# Mutating a minibinder against holo-(acyl carrier protein) synthase 2

Our target is holo-(acyl carrier protein) synthase 2 from an unclassified Alistipes.

Target sequence: MDRRLIVEPLLPEADALRAVKAADRIASASFAPSRRREYLSWRAIVYRELGPVAIRYAACGAPYLADRPDVCIGVSHGAGRAAVALSDRPCAVDIERYDRDFARVVPRYLTLAERSLGEADPRFGAAAWCAKEVLCKLSGRQGLSLTRDLHLTASGDGWIEGCVGDGEPIRLSVRDLGDAAVVWYL

Starting binder: MDIDEILAQPEPHPLKFILDLRLLFADDIDDDEDPDAVQRRFQAEYAEYAALATDEERRAFLEELQRR

Co-folded model of the target and the binder:
């Protein structure tokens, strides 16, 4: 199967309800409207791409496709969008809007050296957070320290490199959506 | 950042929740506090939050955290 990243605006609820399984409509019936809309929108993307596959959750909370073990999935939502990564190998995606106060929290998740990778770019805090979240998702590990275990080692136009612990750095793709960053690995 | 944005996440991920708590409580965290200790505290709070069955329970939990 071809590796792909899909990033799309959330569907209006009526459209999302028509695009998912009956079980999804039942499961989300008690959700607050914005939660329901996000829940249904990424499922609609998956079903459009793969048909009505069986979405389940691992113990760690990550979704997987029970009837398509040959397909790995990553999911994120934010900034009025759903993001879905599909691959024949472990993949991940994260999206964060820039209109959050990252400057106040950057020292909690980036070392001084990592902050220097972004220089004065006000968008770097969001992209760097997304990069650490992608590394964490790809590792499948819990309890990793944001500053001692998750490392960003380099960055450039459209990419951030990083690693977990002493592992080899991998290159993550970065895209500026105007109001948000999306970071992924396929 | 507000509680409504946190509640809008259908399947909260541990790191996303930790980011949301850091942003929600940024004024309440001492700059001298060990970042790993703060992270462990928020991971424990994620575990409680994720175990709650309803949006009403989750909102009450977040409102209680805000009052602490």
């Amino acid at each position: 199967m071809d590796r792909r990243l899909i990033v799309e605006p959330l569907l209006p609820e009526a459209d999302a309800l028509r695009a998912v399984k009956a079980a999804d409509r039942i499961a989300s019936a008690s959700f607050a409207p914005s939660r329901r809309r996000e829940y249904l929108s990424w499922r609609a993307i998956v079903y459009r791409e793969l048909g009505p596959v069986a979405i389940r959750y691992a113990a760690c909370g990550a979704p997987y496709l029970a009837d398509r073990p040959d397909v790995c999935i990553g999911v994120s939502h934010g900034a009025g969008r759903a993001a879905v990564a599909l691959s024949d190998r472990p993949c991940a995606v994260d999206i964060e809007r820039y209109d959050r106060d990252f400057a106040r929290v950057v020292p909690r998740y980036l070392t001084l050296a990592e902050r220097s990778l972004g220089e004065a770019d006000p968008r770097f805090g969001a992209a760097a957070w997304c990069a650490k979240e992608v590394l964490c998702k790809l590792s499948g590990r819990q309890g990793l320290s944001l500053t001692r275990d998750l490392h960003l080692t380099a960055s450039g136009d459209g990419w951030i490199e990083g690693c977990v612990g002493d592992g080899e750095p991998i290159r993550l793709s970065v895209r500026d959506l105007g109001d948000a960053a999306v970071v992924w690995y396929l | 950042m507000d509680i409504d944005e946190i509640l809008a996440q259908p399947e909260p991920h541990p790191l996303k929740f930790i980011l949301d708590l850091r942003l929600l409580f940024a004024d309440d965290i001492d700059d001298d506090e060990d970042p790993d200790a703060v992270q462990r505290r928020f991971q424990a709070e994620y575990a409680e939050y994720a175990a709650l069955a309803t949006d009403e329970e989750r909102r009450a939990f977040l409102e209680e955290l805000q009052r602490r």

Nothing here has been assayed: every structure and every effect on binding is a model's prediction.

## Helix 2 and its neighbours

If I had to sum up the prediction for our first candidate, E5M+Q9R+L19K+D36L, in a word, it'd be worse. The model finds no convincing placement for it. In the starting binder, E5 and D36 form salt bridges with the target's R97 and R148, Q9 rests on target H77, and L19 lies against target E96, F102 and W129. Removing those acids and putting a charge beside aromatic rings could both hurt, but we can't separate the effects. The starting binder remains the parent, the design we mutate and compare against.

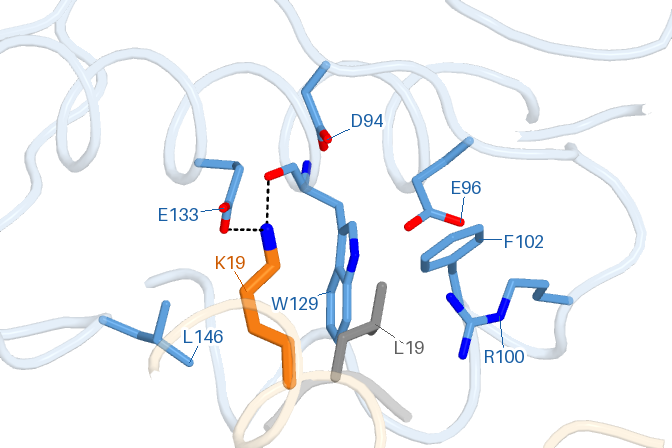
L19K near target E96, F102 and W129, with the old side chain gray, the new one orange and target residues blue. Here and below, any dashes link polar atoms that lie close in one sampled model; a bond that most other predictions lack is treated as absent in the text.

With E11P+L19Y+R22F+L65I, the predicted hold on the target tightens. On helix 2, Y19 keeps target F102 and W129, adds V105, and hydrogen-bonds to the backbone of R100. The binder's R22 sat close to another positive charge, target R108; F22 instead lies against that arginine, V105 and L146. In the preceding loop, P11 trades glutamate's bonds to target R43 and Y57 for a contact with R35, while position 65 stays off the interface. I suspect the aromatic rings suit this largely nonpolar patch, though no mutation is isolated here. All four go into the new parent.

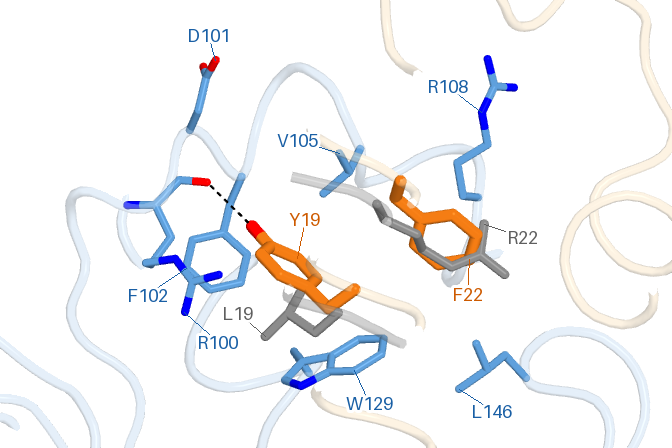
L19Y and R22F with target R100, F102, V105, R108, W129 and L146.

Predicted affinity for the F22Q variant goes down. Glutamine only grazes target R108 and L146 and loses V105, and the hydrogen bonds from binder H13 and Y19 disappear too. Since glutamine is also uncharged, I infer that phenylalanine does more than remove a repulsion: it supplies a broad nonpolar surface. We keep F22.

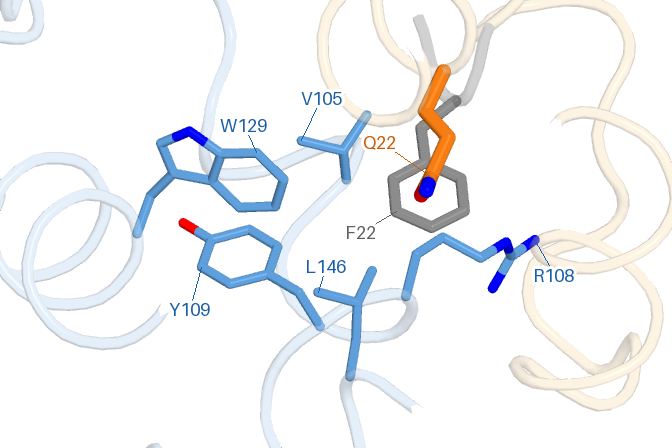
F22Q beside target V105, R108 and L146.

So here's the deal with D27E+P35E: it's predicted to bind far worse, with no reliable bound structure. In the parent, D27 on helix 2 pairs with target R104, and P35 on helix 3 sits against target R108 and T147. A longer acid might misalign the pair, or losing proline might disturb the start of helix 3. We can't tell which, and neither mutation stays.

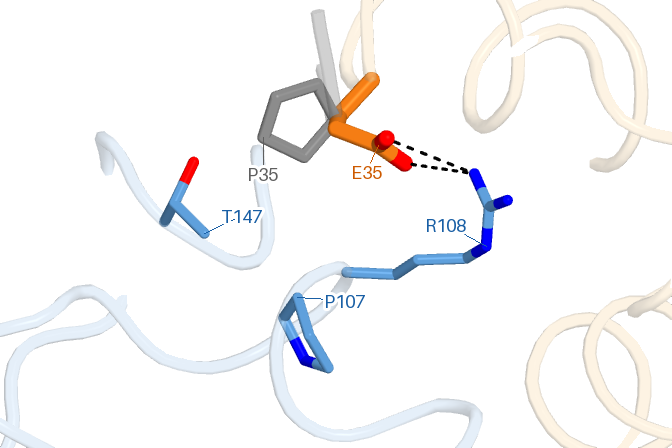
P35E near target P107, R108 and T147.

Next we examine K16R, and predicted binding is essentially unaffected. The parent's lysine, on helix 2, bridges to target D94 and E96. Arginine keeps E96 and a backbone hydrogen bond to target E133, but loses D94 and approaches the like charge of target R100. Either base seems acceptable in this acidic spot, and the parent keeps its lysine.

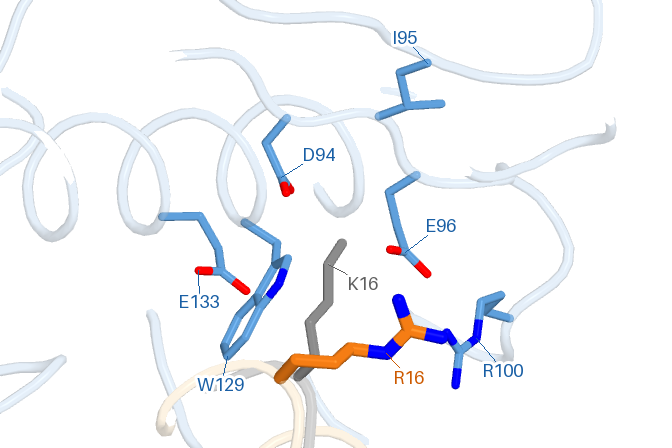
K16R among target D94, E96, R100 and E133.

## Helix 3 and the nonpolar patch

Here's what E45D does to this binder: it raises predicted affinity. Position 45 is on helix 3, and neither acid makes a lasting contact with the target, so the interface doesn't explain the gain. D45 is carried into the parent.

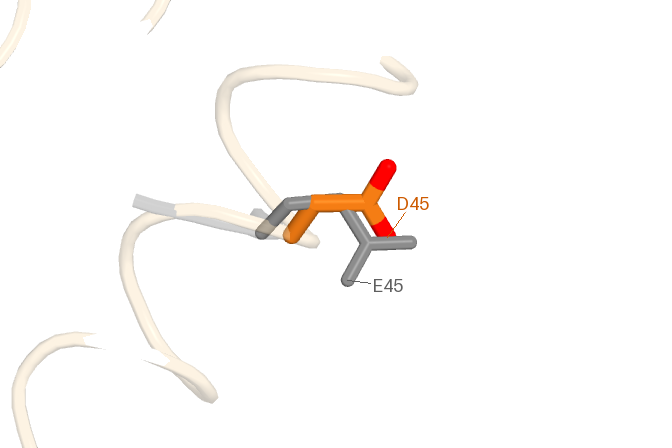
E45D, with no target residue close enough to draw.

My summary of the prediction for L15Y+F22Q+L23V+Q39N is far worse. No trustworthy complex emerges, so we reason from the parent. On helix 2, L15 nestles against target W129, E133 and C136, while F22 and L23 cover target V105. On helix 3, Q39 hydrogen-bonds to the backbone of target L144 and L146. F22Q is already unfavorable alone; a bulkier residue at 15 or shorter ones at 23 and 39 may add to the damage. The parent stands.

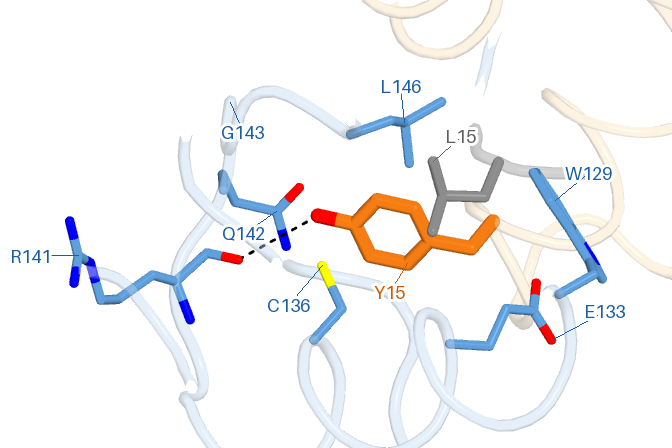
L15Y near target W129, E133, C136 and L146.

With F22I, the modelled grip loosens. Isoleucine still touches target V105 and R108 but misses L146. Binder Y19 loses its hydrogen bond, and new contacts elsewhere, including binder E5 with target R97, don't make up the difference. Taken with glutamine, this suggests that being nonpolar isn't enough at 22: the ring's reach matters too. F22 stays.

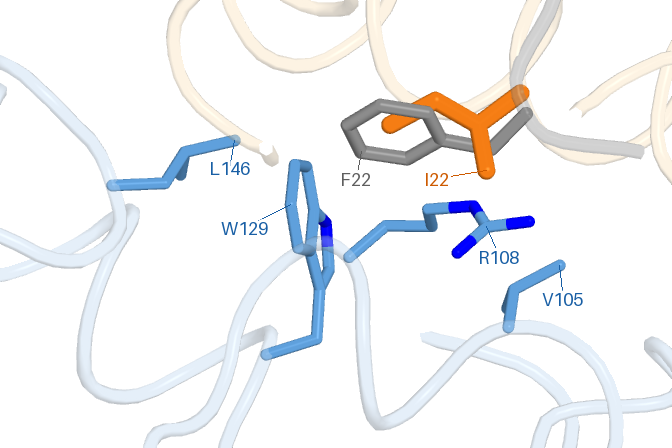
F22I with target V105, R108, W129 and L146.

Predicted affinity for the D36Y variant falls. The aspartate, early in helix 3, hydrogen-bonds to target S145 and lies beside R148. Tyrosine touches both but makes no hydrogen bond, and neighbouring binder P35 slips off target T147. A small acid probably fits this polar, positive edge better than a ring, so we retain D36.

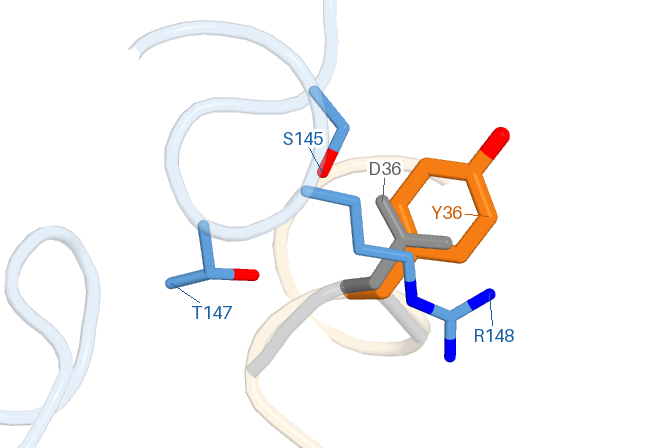
D36Y next to target S145, T147 and R148.

## Helix 1 and the loops

Here's the deal with A8I: it's expected to bind about the same. In this parent, position 8 on helix 1 has no persistent partner on the target, and isoleucine doesn't find one. Binder P10 loses touch with target R35 at no apparent cost. The parent is unchanged.

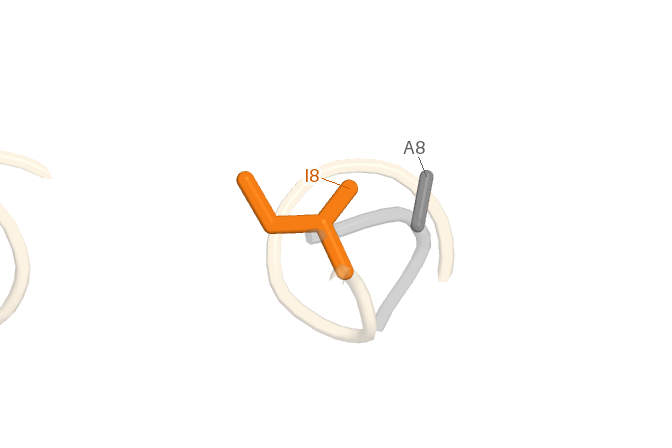
A8I, with no target residue within drawing range.

We turn to P10A, which leaves computed binding about where it was. Alanine rests against target R35, just as the loop proline does. Binder Y19 loses its hydrogen bond to target R100 and its contact with V105, which warns us against blaming that bond alone for the results at position 22. We keep P10.

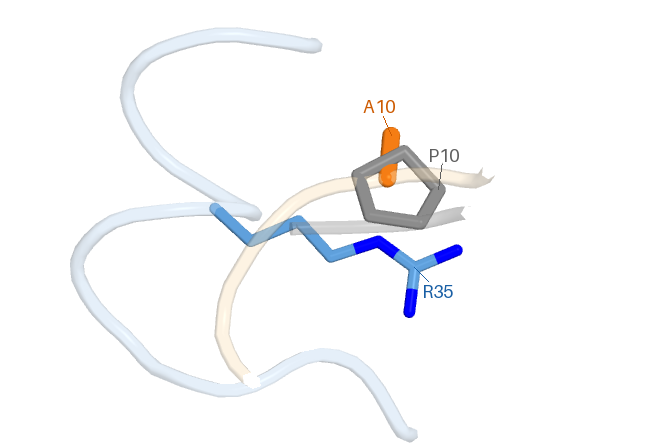
P10A beside target R35, with the old binder laid onto the new pose.

What does H13E do to this binder? It raises predicted affinity. The histidine, in the loop before helix 2, only brushes target E133, and the glutamate puts a negative charge near that same acid. We'd ordinarily expect repulsion, so the contacts don't account for this result. E13 joins the parent.

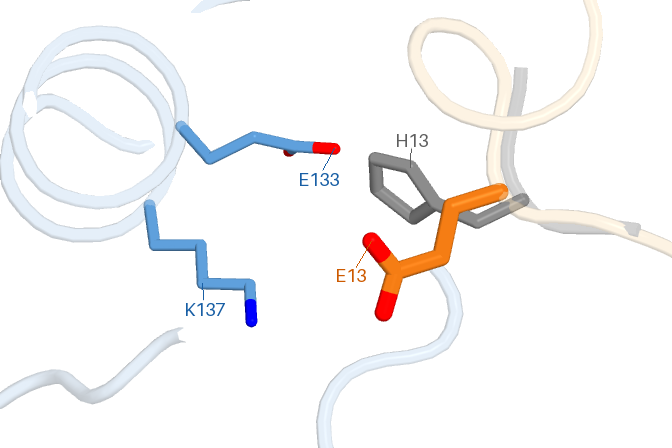
H13E near target E133 and K137.

If I had to sum up P10A+L23V+D34P+Q39L, I'd call the prediction far worse. Binder A10 and V23 keep their contacts with target R35 and V105, respectively. But proline at 34, just before helix 3, gives up the salt bridge to target R148, and binder P35 loses its contacts. Leucine at 39 still touches target S145 and L146, yet its side chain cannot hydrogen-bond to the backbone there. P10A is neutral alone, so I suspect those lost polar anchors, without being able to single one out. We stay with the parent.

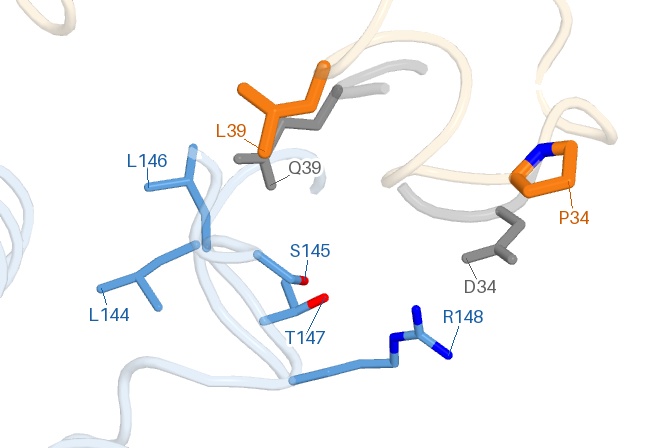
Q39L and D34P along target L144, S145, L146, T147 and R148.

With P11E+D20E, the binder's predicted hold gets firmer. Position 11 returns to glutamate, now forming a salt bridge with target R35 and touching Y57. On helix 2, E20 preserves the aspartate's bridge to target R100. Elsewhere, binder D2 and E5 pair with target R97, and E5 with R100 as well. Better charge matching along these arginines is a plausible reason, though the two mutations share the credit. This is our new parent.

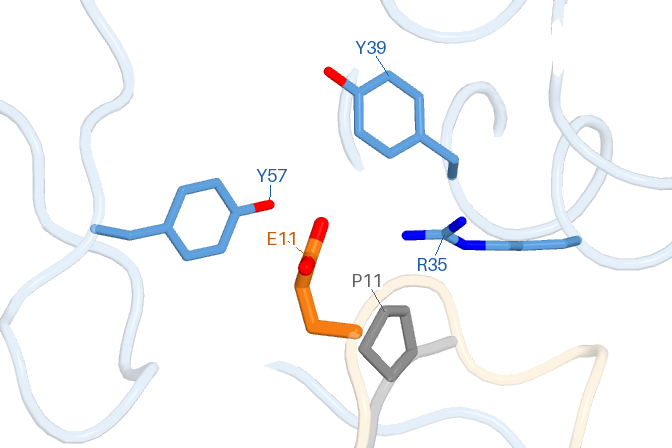
P11E with target R35, Y39 and Y57, the old binder laid onto the new pose.

Predicted affinity for the P10D variant drops. In the current parent, P10 is more fully engaged, tucked against target E38, Y39 and H77 with a backbone hydrogen bond to R35. Aspartate gives these up for a touch on R35 and a hydrogen bond to target W42, and binder D2 and E11 lose their salt bridges. Proline may help seat this loop, although alanine is tolerated in the earlier parent with P11. We keep the proline.

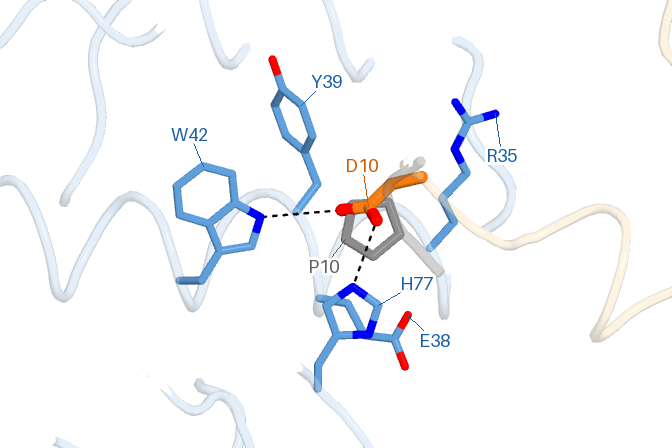
P10D among target R35, E38, Y39, W42 and H77.

So here's the deal with P10S+Q43H: the model has it binding worse. Serine contacts target E38 and Y39 but not H77. Binder E11 swings from target R35 to W42 and R43, and binder D2 again lets go of target R97. On helix 3, Q43 only skims target G143 and L144, and histidine has no regular contact. The rearranged loop echoes P10D, but we can't exclude a cost from H43. Neither is kept.

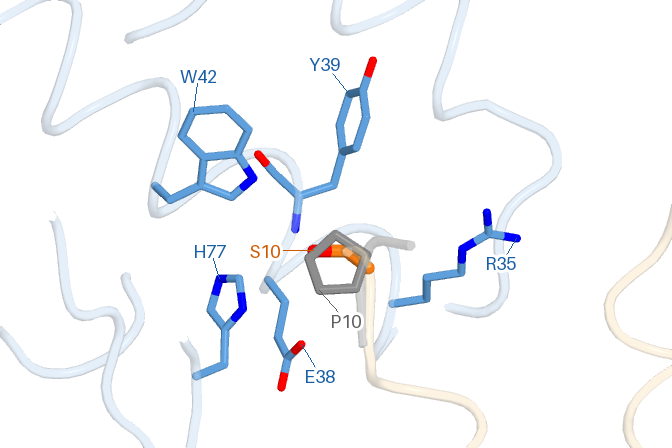
P10S among target R35, E38, Y39, W42 and H77.

## The flanks of the interface

Now we examine L7Y+L23K+A26D+D36Y, and predicted binding is greatly diminished. On helix 1, Y7 loses leucine's faint contact with target R35. On helix 2, K23 abandons target D101 and V105 and sits near the positive R100, while D26 gains salt bridges to target R104 and R108. Y36, already unfavorable alone, loses the hydrogen bond to target S145 and the bridge to R148. Binder D2 and E5 lose their bridges too. Whatever D26 offers, it doesn't rescue this combination, and the parent stands.

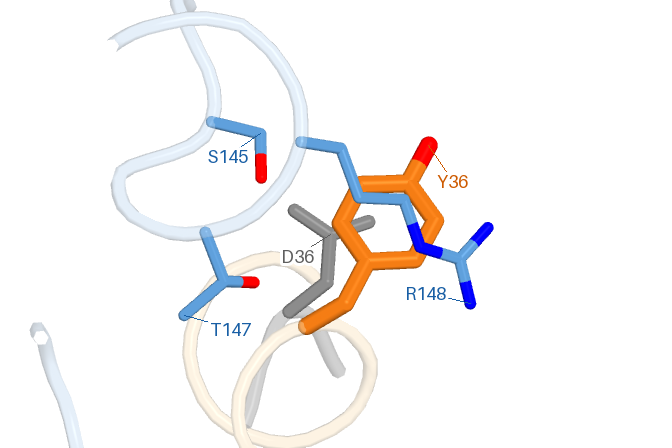
D36Y beside target S145, T147 and R148.

## The whole interface

The best design is the parent that emerges from P11E+D20E. It differs from the start by H13E+L19Y+D20E+R22F+E45D+L65I, with position 11 back at glutamate. It is predicted to bind far better than the starting binder, and its interface is modelled with confidence.

Final binder: MDIDEILAQPEPEPLKFIYELFLLFADDIDDDEDPDAVQRRFQADYAEYAALATDEERRAFLEEIQRR

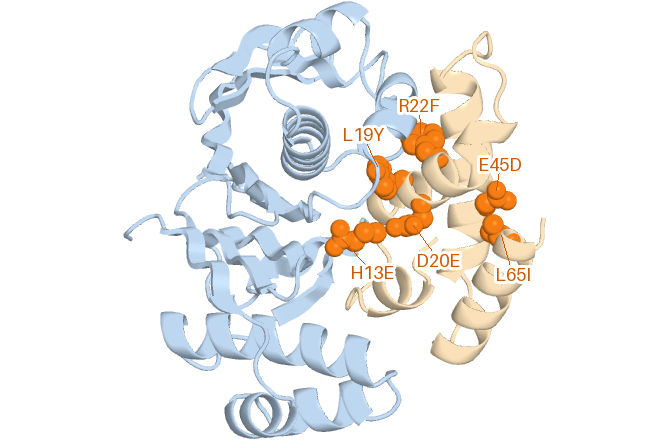
The final complex, with the target pale blue, the binder pale orange and side chains that differ from the start as orange spheres.

So what does this target want? The predictions favor a nonpolar face on helix 2, where binder L15, Y19, F22 and L23 cover target F102, V105, W129, C136 and L146. The clearest evidence is for an aromatic ring at 22, since glutamine and isoleucine both fall short. Nearby, binder position 16 offers a base to the target's acidic patch around E96, and lysine or arginine will do.

Around that core, the predictions favor acids facing the target's arginines: D2 and E5 toward R97, E11 toward R35, E20 toward R100, D27 toward R104, and D34 and D36 toward R148. Most of these pairings are not tested singly. The favored binder also keeps Q39 for hydrogen bonds to the target backbone, and P10 to seat the first loop. Its E13 and D45 help for reasons the contacts don't reveal.

The predictions argue against a smaller side chain at 22, tyrosine at 36 and aspartate at 10. More tentatively, since these come only in combinations, they advise against lysine at 19 or 23 and against disturbing D34, P35 and Q39 around the start of helix 3.